The target was a bacterial TNase-like domain-containing protein.

Target sequence: MNLNTTLKSLALTLSMSVVATAAQADFVGKVVRISDGDTITVLNNNNEQIRVRFNQIDAPEKSQAFGQKSRQNISFLHETIVYVQENSKDRYGRTLGTIFQMRTNQVPNLNIVNSVNYKQVKDGYAWAYREYLKDKIILSAESNARSQRLGLWADPNPVYPSQYRHNK

Starting minibinder sequence: DDPDIVSEDKLKELREEVRRKHIESGGKPTIPFKYRGLTAYASVFEGMSDEWVDAVIIAAILKAQQAAQ

Folding the sequences together gives this model.
């Protein structure tokens, strides 16, 4: 094995690493469907429809109390261009993502407080998903929405979506 | 001189460059461009609106800035 072969192999490895980093999970696309208050479908640049669940939050089910209002609170996303930060996939293969509206000529600030995920909790149309929560400021947004009786917090005994699903 | 703001004139120049390179390449979906010394990559297809191409350019700049940290 000569030195030139070793150097070429190292350069190829570095090039592949850079390409893989540049091709990662985040994407820009058009919202083509809003299923409920924490689930949308985004058309990506490969003309693929990607179903995205909002990370770190849990909205009422569509048939649950406040479900339609929760969905309507994000209806402004329909046919708009969004930045999808892919956080993971769930056990059913859905993308778990953080959604940001795209503004003209401005690089987006990917702080969680600028996300649509955060908006849903702040406005009182979703719970913080405590089991896997990473951004504790979402808990503060929920507490503030509760104290102001916003959205679902106008109900003194709102039912968690997981509990609603279990009792059906 | 905010690094997070791309002027309207510059954005138009980048959009025209990205569309031109896409056509000249025979429709390659990933187009390189430079912004403030960074190399960025725009993912595009034929028929995208100007708004969508601009959003892709802005997102590509973000990714290039993050990679340079």
């Amino acid at each position: 094995m000569n030195l030139n072969t070793t150097l070429k192999s190292l350069a190829l490895t570095l090039s592949m690493s850079v390409v893989a980093t540049a091709a990662q999970a985040d994407f820009v696309g058009k919202v083509v469907r809003i299923s409920d208050g924490d689930t949308i479908t985004v058309l990506n640049n490969n003309n693929e429809q990607i179903r995205v669940r909002f990370n770190q939050i849990d909205a009422p089910e569509k048939s649950q109390a406040f479900g339609q209002k929760s969905r309507q609170n994000i209806s402004f996303l329909h046919e708009t261009i969004v930045y999808v930060q892919e956080n993971s996939k769930d056990r059913y293969g859905r993308t778990l993502g953080t959604i940001f509206q795209m503004r003209t000529n401005q690089v987006p600030n990917l702080n969680i407080v600028n996300s649509v995920n955060y908006k849903q909790v702040k406005d009182g149309y979703a719970w913080a998903y405590r089991e896997y929560l990473k951004d504790k400021i979402i808990l503060s947004a929920e507490s503030n929405a509760r104290s102001q009786r916003l959205g679902l917090w106008a109900d003194p005994n709102p039912v968690y979506p997981s509990q609603y699903r279990h009792n059906k | 001189d905010d690094p997070d703001i791309v002027s309207e004139d510059k954005l138009k120049e980048l959009r025209e460059e990205v569309r031109r390179k896409h056509i000249e390449s025979g429709g390659k979906p990933t187009i390189p461009f430079k912004y403030r010394g960074l190399t960025a990559y725009a993912s595009v297809f034929e028929g995208m609106s100007d708004e969508w191409v601009d959003a892709v350019i802005i997102a590509a700049i973000l990714k290039a800035q993050q990679a340079a940290q």

All structures and all effects on binding described here were computed rather than measured.

## Trial 1: Ala55 to Ile

With alanine 55 to isoleucine, predicted affinity stayed near that of the starting design, which remained the reference. In binder helix 2, Ala55 had rested against target Met102, whereas the larger isoleucine reached target Val28, Ile81 and Thr104. Losses elsewhere, including the packing of binder Val56 and Ala59, may have offset this gain.

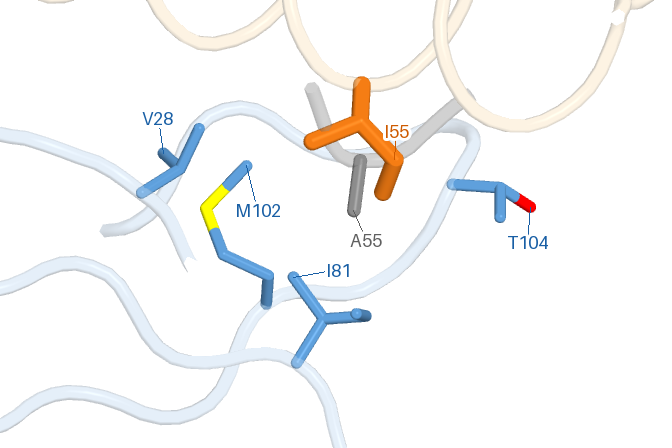
Alanine 55 (gray) to isoleucine (orange), with target Val28, Ile81, Met102 and Thr104 in blue. In every panel, a dashed line is a polar contact in that particular model; a bond that most other predictions lack is treated as absent in the text.

## Trial 2: Ala55 to Trp

For alanine 55 to tryptophan, binding was expected to hold, and the reference was unchanged. The indole kept the contact with target Met102 and added Ile81, Arg103 and Thr104, while other binder contacts formed and broke. A much larger side chain thus brought no clear benefit.

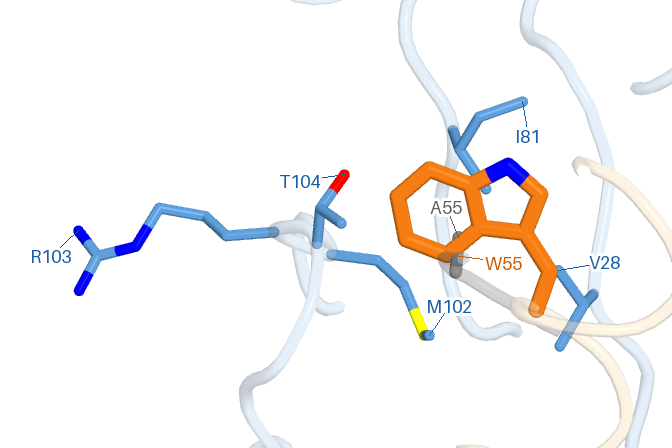
Alanine 55 to tryptophan, with target Ile81, Met102, Arg103 and Thr104.

## Trial 3: Trp52 to Gln

Changing tryptophan 52 to glutamine left modelled affinity about the same, and the reference stood. In binder helix 2, tryptophan had covered target Gly29, Lys30, Leu43 and Ile81 and hydrogen-bonded to Asn45. Glutamine only grazed Ile81, suggesting that the ring had contributed less than its extensive contacts implied.

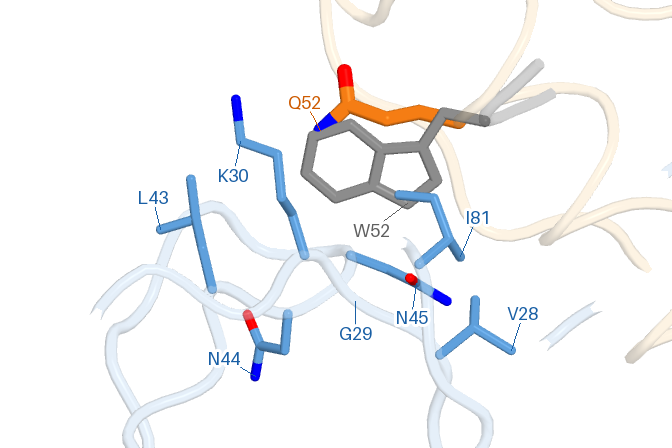
Tryptophan 52 to glutamine, with target Gly29, Lys30, Leu43, Asn45 and Ile81.

## Trial 4: Asp4 to Asn

The computed effect of aspartate 4 to asparagine was positive for binding, and this variant became the reference. The binder loop residue kept its backbone hydrogen bond with target Val107 and now also packed against it. Binder Ala55 gained contact with target Ile81, while binder Ile5 lost target Gln106. A neutral amide may sit more easily than a carboxylate beside the nonpolar valine.

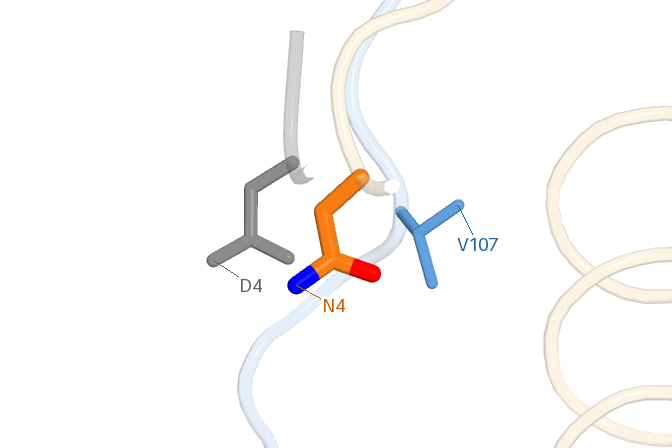
Aspartate 4 to asparagine, with target Val107.

## Trial 5: Ala55 to Ile with Asn4

The sequence containing alanine 55 to isoleucine, now alongside Asn4, was predicted to bind about as tightly as the reference and was not kept. Isoleucine retained target Ile81 and exchanged Met102 for Val28. Binder Ser43, Glu51 and Trp52 lost contacts, so the added bulk again seemed to rearrange the interface without improving it.

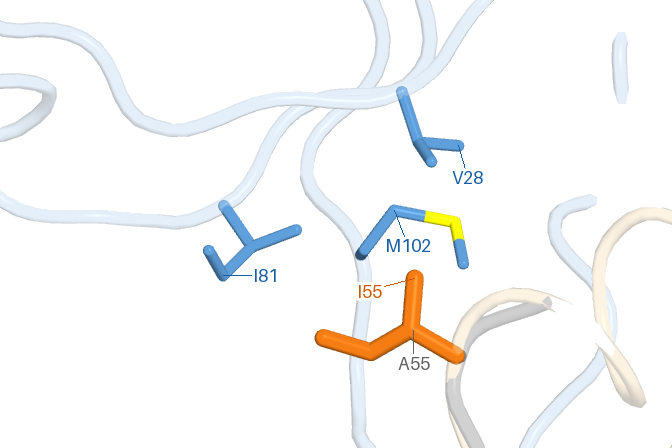
Alanine 55 to isoleucine, with the earlier binder superimposed on the new pose near target Val28, Ile81 and Met102.

## Trial 6: Val6 to Tyr

With valine 6 to tyrosine, predicted affinity diminished versus the reference, so valine stayed. This binder loop position kept its backbone hydrogen bond with target Asn105, and the ring lay against Asn105 and Gln106. However, binder Leu11 and Ile58 both lost contact with Asn105, suggesting that tyrosine displaced more useful packing.

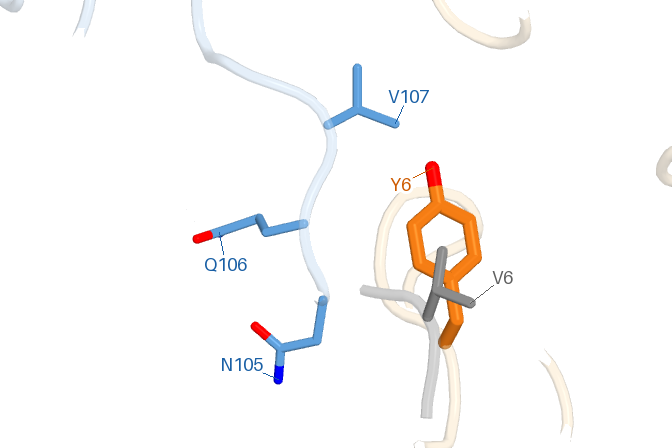
Valine 6 to tyrosine, with target Asn105, Gln106 and Val107.

## Trial 7: Glu8 to Leu

For glutamate 8 to leucine, binding was expected to rise, and the substitution joined Asn4 in the reference. Glutamate, in binder helix 1, had made no stable target contact, whereas leucine packed against target Asn105. Although asparagine is polar, its methylene and flat amide face can support a nonpolar neighbor, which may explain the gain.

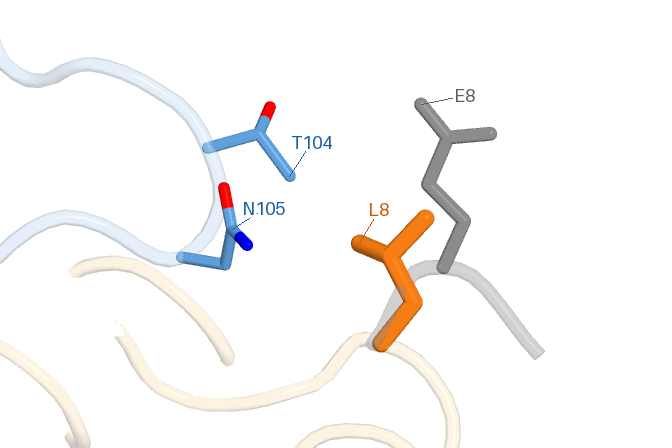
Glutamate 8 to leucine, with target Thr104 and Asn105.

## Trial 8: Lys63 to Gln

Changing lysine 63 to glutamine made little difference to modelled affinity, and lysine was retained. In the reference, this binder helix 2 residue lay against target Gln24. Glutamine only brushed target Asp26 and Tyr83, while binder Ala59 gained contact with target Val28. The positive charge appeared dispensable in this background.

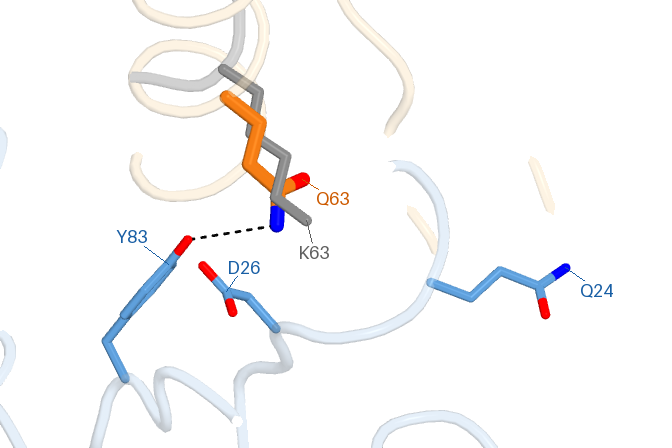
Lysine 63 to glutamine, with target Gln24, Asp26 and Tyr83.

## Trial 9: Leu11 to Ala

Against the reference, the computed effect of leucine 11 to alanine was strongly negative for binding, and the variant was dropped. Leucine, in binder helix 1, had packed against target Asn105. The variant could not be placed reliably on the target, so its contacts were unknown. Truncation to a methyl group may have removed support for both the interface and the binder's fold.

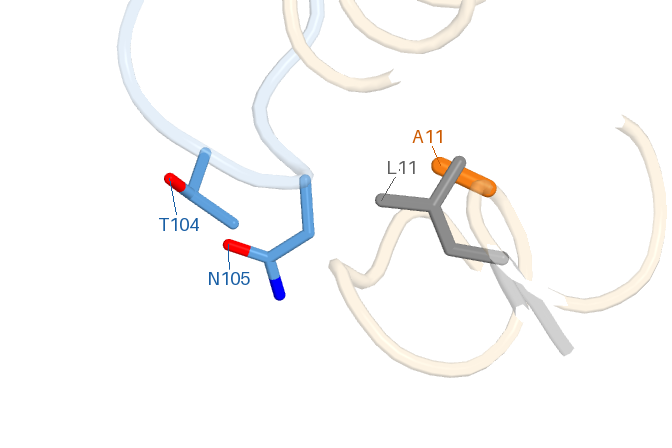
Leucine 11 to alanine, with the variant superimposed on the earlier pose near target Thr104 and Asn105.

## Trial 10: Trp52 to Met

The sequence containing tryptophan 52 to methionine was predicted to bind far more tightly and became the reference. Methionine kept target Gly29 and Ile81, gave up Lys30 and Leu43, and reached Asn45. Binder Ser43 gained a hydrogen bond to Asn45, and binder Met48 and Phe45 gained packing with target Asn45 and Asn46, respectively. The flexible thioether probably fitted better than the rigid indole, letting the binder settle against this target loop.

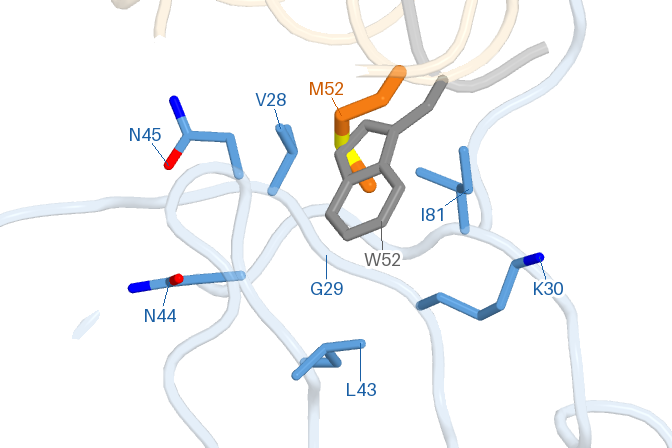
Tryptophan 52 to methionine, with target Gly29, Lys30, Leu43, Asn45 and Ile81.

## Trial 11: Ile58 to Val

With isoleucine 58 to valine, predicted affinity was essentially retained, and the reference did not change. In binder helix 2, isoleucine had touched target Met102, Asn105 and Val107, whereas valine touched Asn105 and Gln106. The shorter branched side chain apparently preserved enough packing.

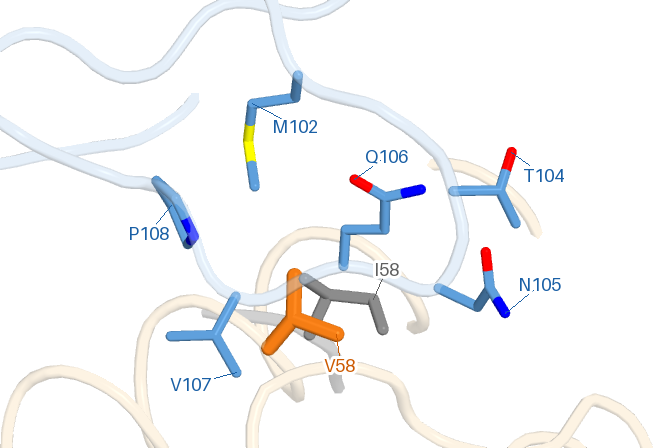
Isoleucine 58 to valine, with target Met102, Asn105, Gln106 and Val107.

## Trial 12: Asn4 to Glu

For asparagine 4 to glutamate, binding was expected to fall, so asparagine stayed. The backbone hydrogen bond and packing with target Val107 persisted, although changes elsewhere included the loss of hydrogen bonds from binder Ser43 to target Asn45. The local contacts did not explain the result, but both acidic residues ranked below asparagine, suggesting a penalty for negative charge.

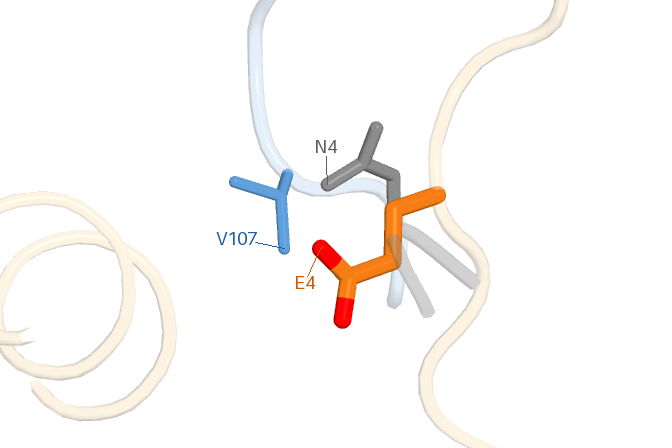
Asparagine 4 to glutamate, with target Val107.

## Trial 13: Met52 to Thr

Changing methionine 52 to threonine lowered modelled affinity, and the reference was kept. Threonine still touched target Asn45 but no longer reached Gly29 or Ile81. It was probably too short to span this patch, and its beta branching is also less suited to a helix.

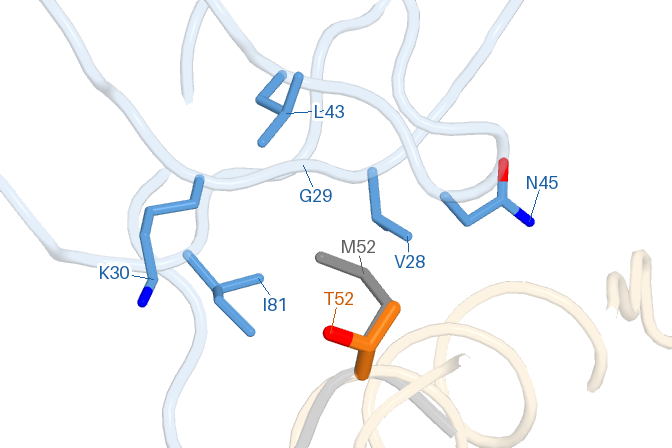
Methionine 52 to threonine, with target Gly29, Asn45 and Ile81.

## Trial 14: Leu11 to Lys

The computed effect of leucine 11 to lysine was negative for binding, and leucine was retained. Lysine stayed against target Asn105 and hydrogen-bonded to Thr104, while binder Glu51 formed a salt bridge with target Lys30. However, binder Leu8 lost its packing with Asn105, and binder Val6 and Ser43 lost hydrogen bonds. The new polar contacts apparently could not replace leucine's nonpolar bulk.

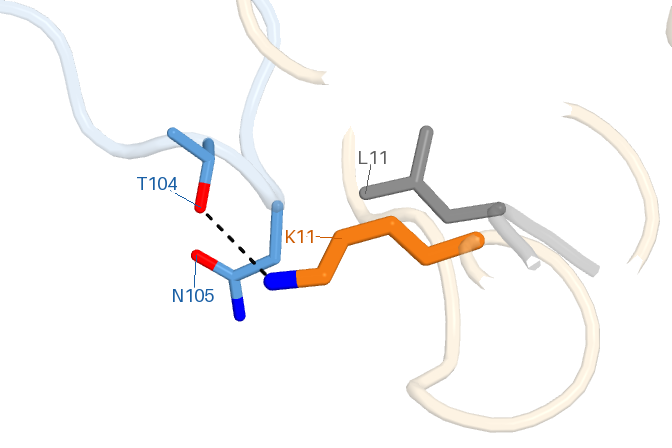
Leucine 11 to lysine, with target Thr104 and Asn105.

## Trial 15: Leu8 to Ile

The sequence containing leucine 8 to isoleucine was predicted to bind more loosely than the reference and was set aside. Isoleucine scarcely reached target Asn105, and binder Ser43 lost its hydrogen bonds to target Asn45. Because the two side chains are isomers, shape seemed to matter here as well as hydrophobicity.

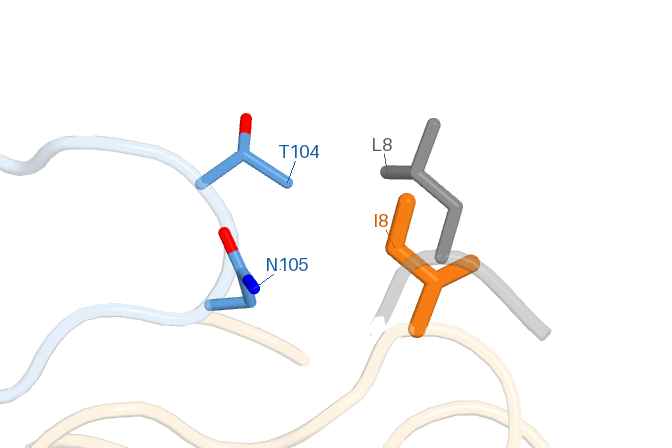
Leucine 8 to isoleucine, with target Thr104 and Asn105.

## Trial 16: Met52 to Gln

With methionine 52 to glutamine, predicted affinity fell far below that of the reference, which was retained. Glutamine lost target Gly29 and Ile81 and only grazed Asn45, which also lost its contacts with binder Ser43 and Val56. Glutamine resembles methionine in length, so its polar amide was the likely mismatch.

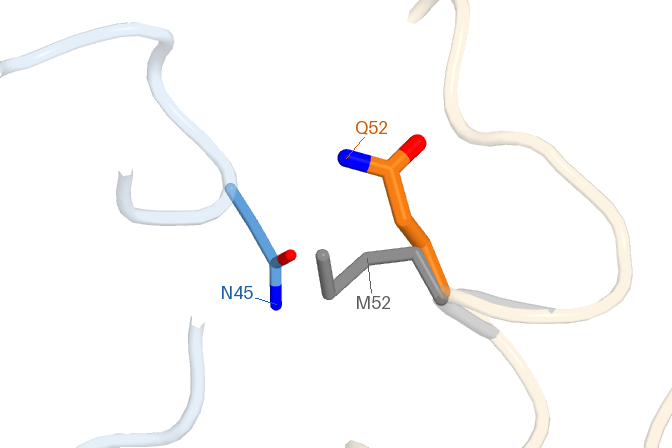
Methionine 52 to glutamine, with the earlier binder superimposed on the new pose near target Asn45.

## Final design and target preferences

The best design combined aspartate 4 to asparagine, glutamate 8 to leucine and tryptophan 52 to methionine. It ranked far above the start in predicted binding, and its interface was modelled with confidence.

Final sequence: DDPNIVSLDKLKELREEVRRKHIESGGKPTIPFKYRGLTAYASVFEGMSDEMVDAVIIAAILKAQQAAQ

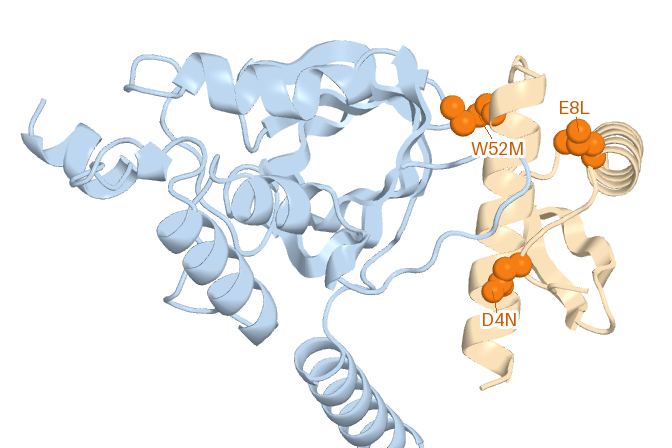
The final complex, with the target in pale blue, the binder in pale orange and the substituted side chains as orange spheres.

Along the target loop from Asn105 to Val107, the predictions favored backbone hydrogen bonds from binder positions 4 and 6, with neutral asparagine at 4 and compact valine at 6. They also favored leucines at 8 and 11, both packed against target Asn105. Choices to avoid were acidic residues at 4, tyrosine at 6, glutamate or isoleucine at 8, and lysine or especially alanine at 11.

Over target Gly29, Asn45 and Ile81, the predictions favored a long, flexible, nonpolar side chain at binder position 52, accompanied by hydrogen bonds from binder Ser43 to Asn45. Methionine outranked bulky tryptophan, short threonine and polar glutamine. Further along helix 2, binder Ala55, Ile58, Ala59 and Leu62 formed a nonpolar face against target residues including Val28, Tyr83, Met102 and Val107, although positions 59 and 62 were never varied. Enlarging residue 55, shortening 58 or neutralizing 63 brought no predicted gain. Overall, the predictions favored side chains that fitted without disturbing neighboring interactions over those that simply touched more of the target.